# Editing a nanobody against a GTP-binding signal recognition particle protein

The target was a GTP-binding signal recognition particle protein from the unclassified Parcubacteria group, possibly a single domain of it.

Target sequence: MDTKIRKRAVVYKADLLYPELCYRIIGIVFDIFYKVGYGFTEKQYGKAIEIALKETGLDYKKELPVRINYKNTFLTTNYLDFLIDNKIILELKQGNLFLKKDIDQIYKYLKITNLKLGLLIKFTRSGVKFKRIVNIN

Starting nanobody, numbered sequentially along the chain: EVQLQASGGGLVQPGGSLRLSCAASGITLSDYIMSWYRQAPGKQREVVATIFRKGYTDYQDSVEGRFTISRDMAKNTVYLQMNSLKPEDTAVYFCNALYYYNGDISYWGQGTQVTVSS

Computed backbone of the complex, before any changes:
């Protein structure tokens, strides 16, 4: 039985949300995994991604703060792994499956930042997995 | 001058197969991310399959398991093997080459029509 989280009707790779930028990012991730393989921490993969982003000349912010409020009261600050070209949130997660909580977290970040596209990346023994999360509204 | 020449489209019955080819000139495939896109009447262009520089692939959910993207470096050509074709696969199919470094340079081939109808 396929237990993968169902995609939203509009979560689609080619639906015109920065497809070329998205592919450059995904290409970087595949090139890294090809070179270093499985077995590193999220922080170590994140460092490799940062090196590659610098080499390709893509603009990025690392560990971008996102303020979380509850009923107009500040609750805490979370940090995005990367914001690339001020357009795409990139988040690295451990594990073999994309959890609903991780998808919902990225969607929440997109709403707070008023951004449209997030990429959730997992490095697994069988390869790199990714999922797009879209904030249409 | 970069040119991408897509071919192999046609009329096929549901459940049938087609193989699209995209012959490239003016580029070296290993420097580019190669994709097949499609556009059905009245719909937006969408990516169907992508092959990255190191050979990793990615597919649209609706075609995964039915379509296979591949490439032949010696012939500088990208292929799309389309199996178990459905009426909703009817579209003009385009190949695309996206440069990996320095900017958003991409090249588009002319489309080839795929029609799936009984």
């Amino acid at each position: 039985m396929d237990t993968k989280i169902r995609k939203r009707a509009v979560v689609y790779k080619a639906d015109l949300l920065y497809p070329e930028l998205c592919y450059r990012i995904i290409g970087i991730v595949f090139d890294i995994f090809y070179k270093v393989g499985y077995g590193f921490t999220e922080k170590q993969y994140g460092k490799a991604i940062e090196i590659a982003l610098k080499e390709t000349g893509l603009d990025y912010k690392k560990e971008l703060p996102v303020r979380i409020n509850y009923k107009n009261t500040f609750l805490t600050t979370n940090y995005l792994d990367f914001l690339i070209d001020n357009k795409i949130i990139l988040e690295l997660k451990q594990g073999n499956l994309f959890l609903k909580k991780d998808i919902d977290q990225i969607y929440k970040y997109l709403k707070i930042t008023n951004l449209k596209l997030g990429l959730l990346i997992k490095f697994t023994r069988s390869g790199v997995k990714f999922k797009r999360i879209v904030n249409i509204n | 001058e970069v040119q991408l020449q897509a071919s192999g489209g046609g009329l096929v019955q549901p459940g049938g197969s087609l193989r699209l080819s995209c012959a490239a000139s003016g580029i070296t495939l290993s420097d580019y991310i190669m994709s097949w896109y499609r556009q059905a009447p009245g719909k937006q262009r969408e990516v169907v399959a992508t092959i990255f520089r190191k050979g990793y692939t990615d597919y649209q959910d609706s075609v995964e398991g039915r379509f296979t993207i591949s490439r032949d470096m010696a012939k500088n050509t990208v292929y799309l093997q389309m199996n178990s074709l459905k009426p909703e696969d009817t579209a003009v199919y385009f190949c695309n080459a996206l440069y990996y470094y320095n900017g958003d340079i991409s090249y588009w081939g002319q489309g080839t029509q795929v029609t799936v109808s009984s």

All structures and outcomes below were predicted by computation, and none was verified by experiment.

## Candidate 1: D58E and N102S

The nanobody's D58, in CDR2, formed a salt bridge with target K13 and lay against F130, while N102 in CDR3 only grazed target R24 and T56. With D58E and N102S, predicted affinity decreased, and the starting design remained the baseline. No reliable binding mode emerged, so it was unclear why these conservative edits hurt.

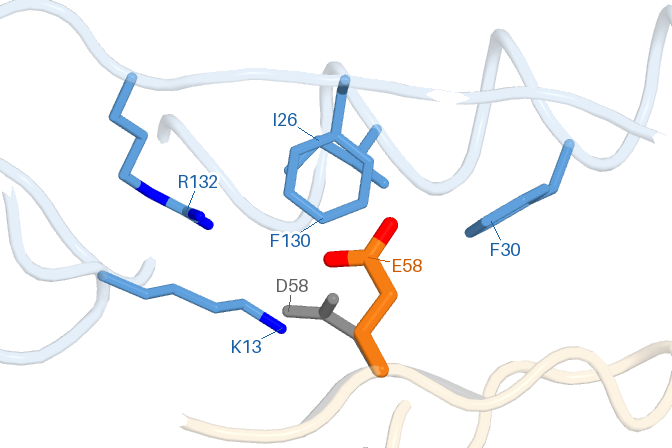
D58E overlaid on the baseline pose near target K13 and F130, with the old side chain gray, the new one orange and target residues blue. Only one of the repeated predictions is pictured each time, with dashes for its possible hydrogen bonds; the text counts only contacts that most of the models share.

## Candidate 2: S35A and F52P

S35 in CDR1 brushed target Y23, whereas F52 in CDR2 covered target Y23, I26, G27 and F30. The candidate carrying S35A and F52P underperformed in silico and was dropped. Its placement was uncertain, but proline could have both removed a broad aromatic contact and distorted the loop.

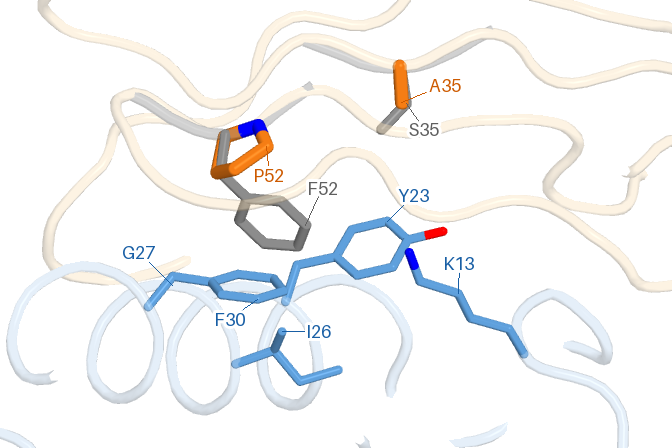
F52P and S35A overlaid on the baseline pose near target Y23, I26, G27 and F30.

## Candidate 3: S35F and Y101H

S35F enlarged the serine beside target Y23, and Y101H replaced a CDR3 tyrosine resting on target T56. The pair was expected to hurt and was not kept. Without a dependable model of the complex, neither edit could be singled out.

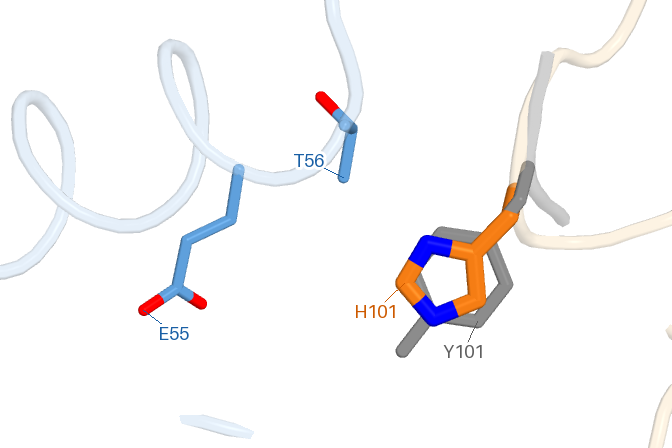
Y101H overlaid on the baseline pose near target E55 and T56.

## Candidate 4: Y56E and G103V

Y56 in CDR2 leaned on target F30 and Y34, and the backbone of G103 in CDR3 hydrogen-bonded to target R24. Y56E with G103V was inferior by the score, leaving the baseline unchanged. The model found no convincing pose, though a charged glutamate was plausibly a poor substitute for a ring against aromatic neighbours.

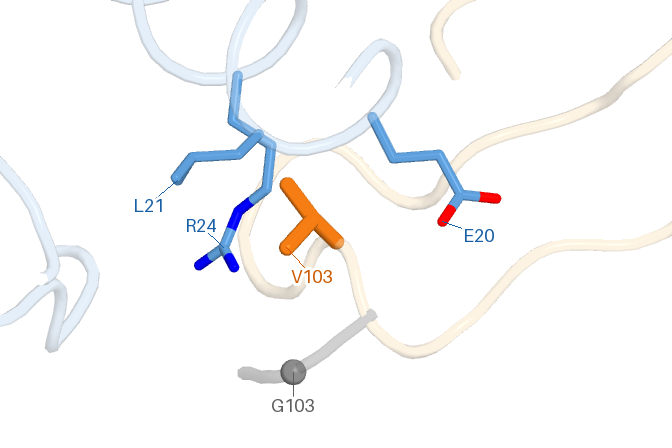
G103V overlaid on the baseline pose near target E20, L21 and R24.

## Candidate 5: K54F and D58L

Both edits made charged CDR2 residues hydrophobic: K54 had touched target Y34, and D58 had contacted target K13 and F130. This candidate was expected to be a much stronger binder and became the baseline.

In a shifted pose, F54 spread across target D31, Y34 and K35, and the nanobody's L58 met target I26 and F30. The added nonpolar contact probably outweighed the loss of the salt bridges from D58 to target K13 and D104 to target R24, and of Y101's contact with target T56. The two edits' contributions could not be separated.

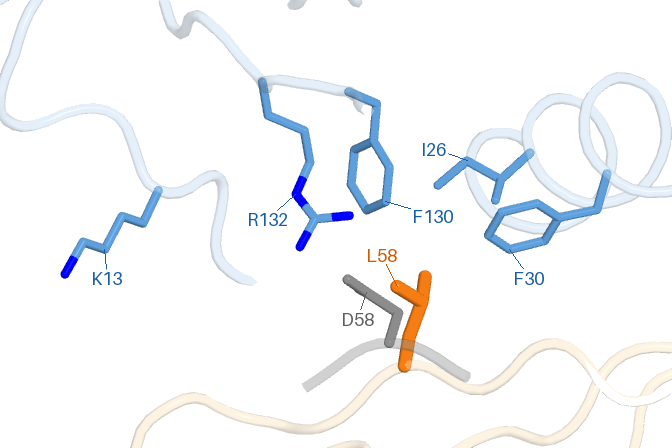
D58L with target K13, I26, F30 and F130.

## Candidate 6: S35F and L58V

S35F was tried again at the edge of target Y23, now with L58V, which shortened the leucine on target I26 and F30. Predicted affinity increased, and both edits were carried forward.

F35 settled against target Y23, and V58 touched target A9, V11, Y23 and F30. The nanobody shifted, gaining a salt bridge from E46 to target K13, while its Y56 and the backbone of T57 engaged target K7. This wider footprint may have explained the gain.

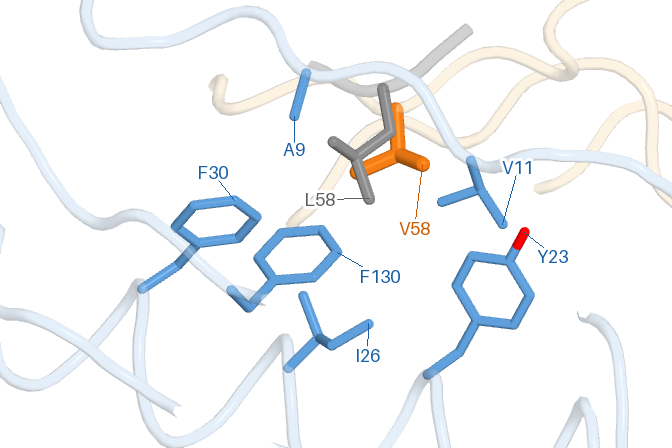
L58V with target A9, V11, Y23, I26 and F30.

## Candidate 7: Y56S and T57I

In CDR2, Y56 now lay against target R6, K7, F30 and Y34, and T57 hydrogen-bonded to the backbone of target K7 and A9. Y56S with T57I underperformed badly in silico and was discarded.

The pose moved, S56 retained only target F30, and I57 had no stable partner. The nanobody's V58 and Y59 also lost target V11 and R8, respectively. Removing the ring and threonine's hydroxyl together likely loosened this edge of the interface.

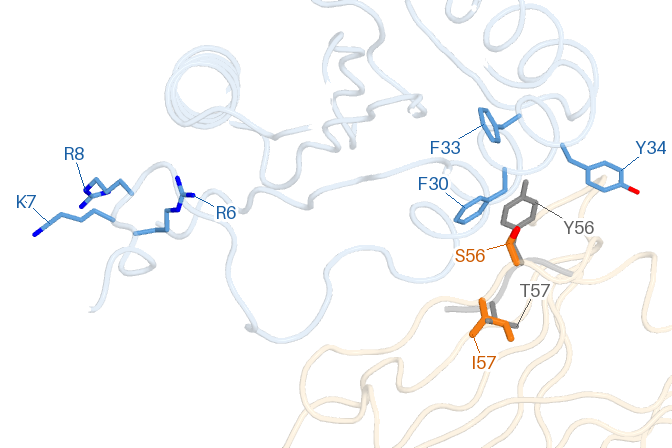
Y56S and T57I with target R6, K7, F30 and Y34.

## Candidate 8: V58L and G103P

V58L restored leucine where valine had touched target A9, V11, Y23 and F30. G103P replaced a glycine that by now only skimmed target E20 and R24. The candidate was superior by the score and became the baseline.

The pose shifted again, leaving the nanobody's L58 on target F30 and giving up the links to target K7 and K13. P103 nestled against target R24, G57 and L58, and the backbones of P103 and Y99 hydrogen-bonded to R24. The nanobody's Y100 gained a hydrogen bond to target E55. Proline may have stiffened CDR3 in a suitable shape, although it was not tested alone.

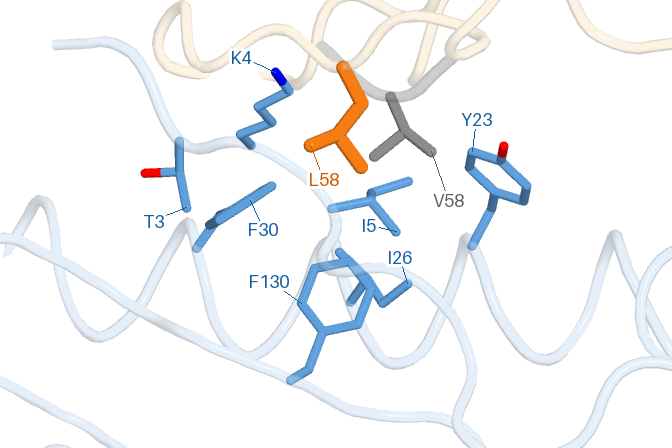
V58L with target Y23, I26, F30 and F130.

## Candidate 9: F52A and Y56F

F52A removed the ring covering target Y23, I26, G27 and F30, and Y56F removed the hydroxyl from a tyrosine touching target M1, F30 and Y34. Predicted affinity fell sharply, so the baseline stood.

A52 scarcely reached target G27 and D31, and F56 moved onto target I26 and F30. The displaced nanobody gained framework contacts with target P19 and E20 but lost contacts made by its L58, L98 and Y99. Alanine probably left too little bulk at the centre of the interface.

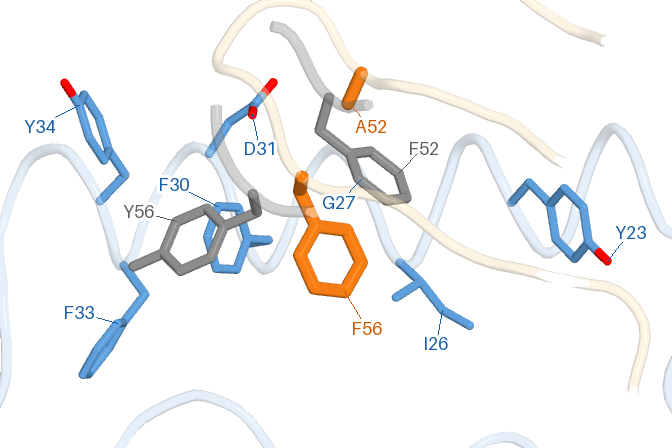
Y56F and F52A with target Y23, I26, G27, F30 and Y34.

## Candidate 10: R53K and P103N

R53 in CDR2 formed a salt bridge with target D31, and P103 sat against target R24, G57 and L58. R53K with P103N was expected to be a far weaker binder and was rejected. No trustworthy pose was available. Lysine kept the charge but perhaps not arginine's bonding geometry, and asparagine lacked proline's rigidity.

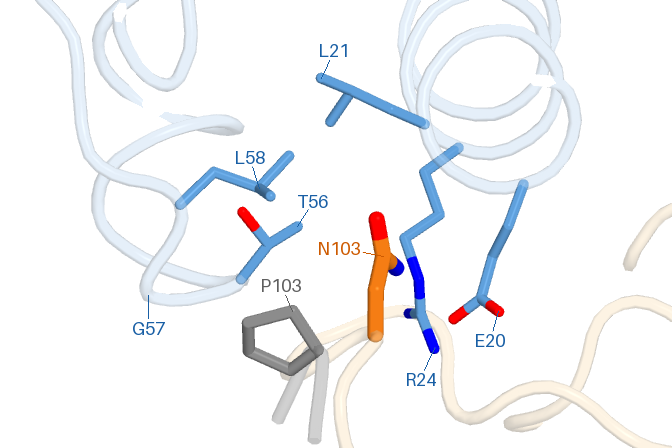
P103N overlaid on the baseline pose near target R24, G57 and L58.

## Candidate 11: R53T and F54G

R53T removed the charge facing target D31, and F54G removed the ring lying across target D31, Y34 and K35. Together they were expected to hurt greatly and were set aside. The model could not place this candidate with confidence, plausibly because the neighbouring anchors had both been removed.

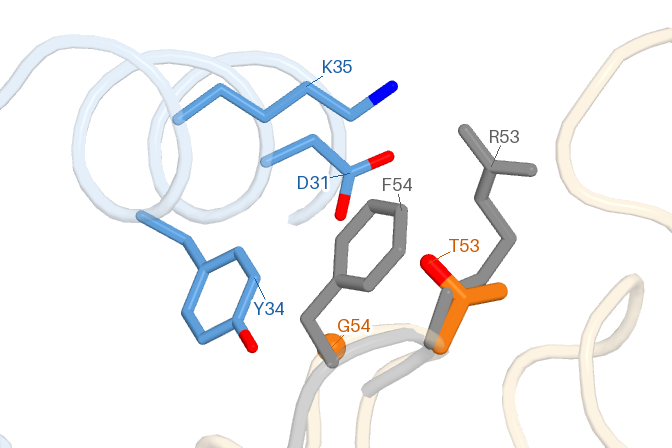
F54G and R53T overlaid on the baseline pose near target D31, Y34 and K35.

## Candidate 12: G55D and L58F

In CDR2, G55 had no lasting contact with the target, while L58 touched target F30. G55D with L58F underperformed in silico, and neither edit was kept.

F58 reached target V10, Y23, I26, F30 and F130, but D55 found no partner, and the nanobody's Y100 traded target E55 for I28 and D31. More contact therefore did not ensure a better prediction. Replacing a flexible glycine may have strained the loop.

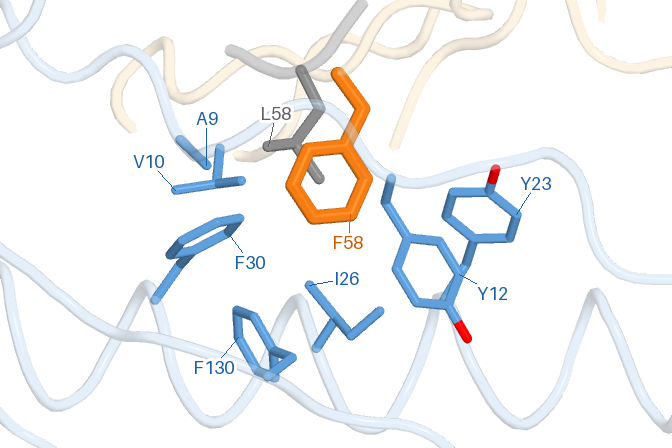
L58F with target V10, Y23, I26, F30 and F130.

## Candidate 13: F52Y and L58I

F52Y added a hydroxyl to the ring on target Y23, I26, G27 and F30, and L58I moved the branch point of the side chain on target F30. The candidate was far inferior by the score, and the baseline was retained.

Both new residues kept their predecessors' partners, although the nanobody's T50 lost target Y23 and Y100 again left target E55 for I28 and D31. These changes did not readily explain so large a drop. Burying a hydroxyl against a nonpolar patch was one possible cost.

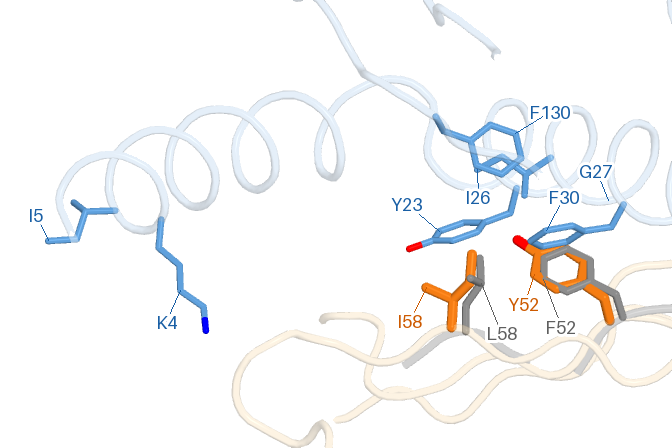
F52Y and L58I with target Y23, I26, G27 and F30.

## Candidate 14: F35G and I105T

F35 rested on target Y23, and I105 in CDR3 hydrogen-bonded to target R24 through its backbone. F35G with I105T left predicted affinity essentially unchanged, and the baseline stayed.

G35 made no stable contact, while T105 preserved the backbone bond, which needs no particular side chain. The nanobody's S106 gained a hydrogen bond to target E20 as P103 lost its packing against target R24. Either F35 contributed little here or the changes offset each other.

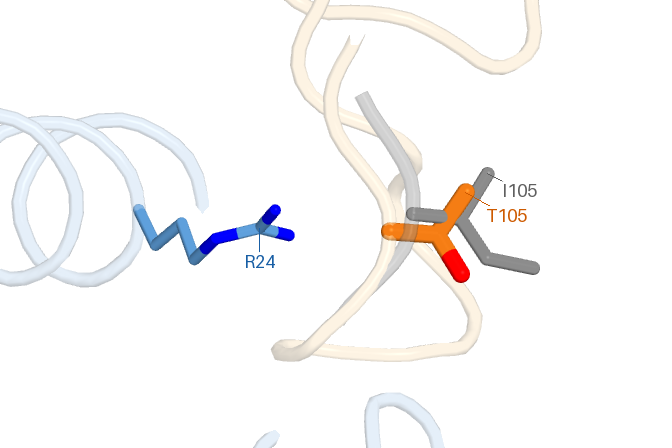
I105T with target R24.

## Candidate 15: R53G and Y56R

R53G removed the side chain paired with target D31, and Y56R replaced the ring on target M1, F30 and Y34. Predicted affinity decreased steeply, and the edits were abandoned. The nanobody adopted a different pose, with G53 just grazing target Y23 and R56 against target G27. The salt bridge and aromatic contact had probably helped to set its orientation.

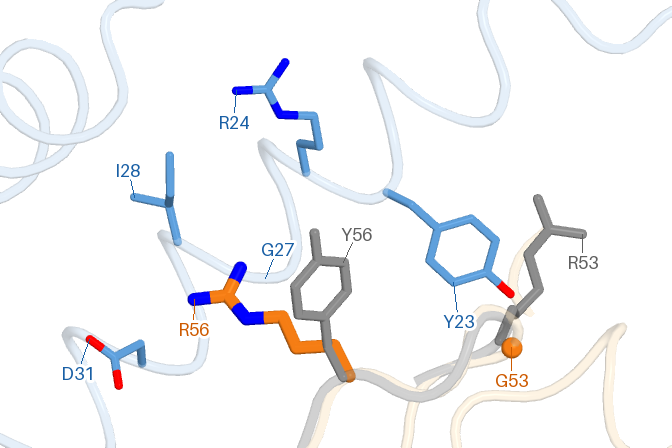
Y56R and R53G near target Y23, G27 and D31, with the baseline nanobody overlaid on the new pose.

## Candidate 16: F35R and Y56W

F35R put a charge in place of the ring on target Y23, and Y56W enlarged the ring on target M1, F30 and Y34. This candidate was expected to be a much weaker binder and was not adopted. With no reliable pose, a buried charge and a crowded tryptophan both remained possible causes.

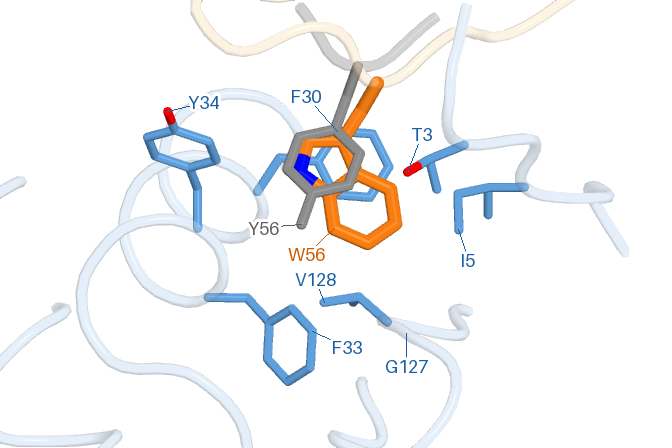
Y56W with target F30, F33 and Y34.

## What the target wants from a binder

Candidate 8 was the best design overall. It carried S35F, K54F, D58L and G103P, had a confidently modelled interface, and was expected to be a much stronger binder than the starting nanobody.

Final sequence: EVQLQASGGGLVQPGGSLRLSCAASGITLSDYIMFWYRQAPGKQREVVATIFRFGYTLYQDSVEGRFTISRDMAKNTVYLQMNSLKPEDTAVYFCNALYYYNPDISYWGQGTQVTVSS

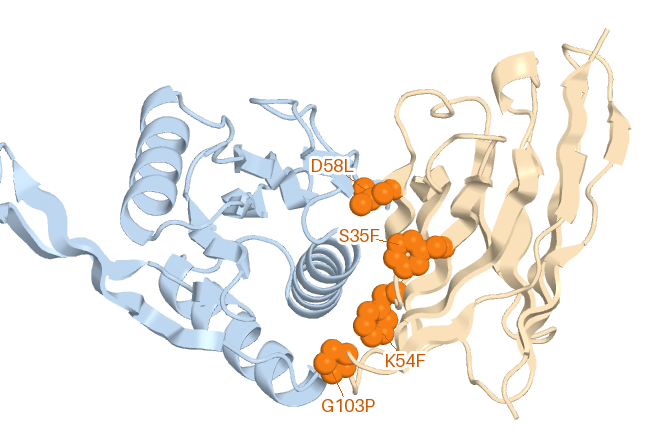
The final complex, with the target pale blue, the nanobody pale orange and the side chains that differ from the start as orange spheres.

The predictions favored hydrophobic coverage of the target helix bearing Y23, I26, G27, F30 and Y34. The nanobody supplied this mainly through CDR2, with phenylalanines at 52 and 54, tyrosine at 56, and leucine or valine at 58. Beside these, its R53 paired with target D31, whereas its F35 appeared more dispensable.

In CDR3, the predictions favored a loop that presented the backbones of Y99, P103 and I105 to target R24, with L98 against target E20 and Y100 hydrogen-bonded to target E55.

They disfavored candidates that replaced the nanobody's F52, R53 or Y56, even conservatively, removed the ring at 54, or placed an acidic residue at 58. Because the edits came in pairs, these preferences were inferences from combinations rather than isolated effects.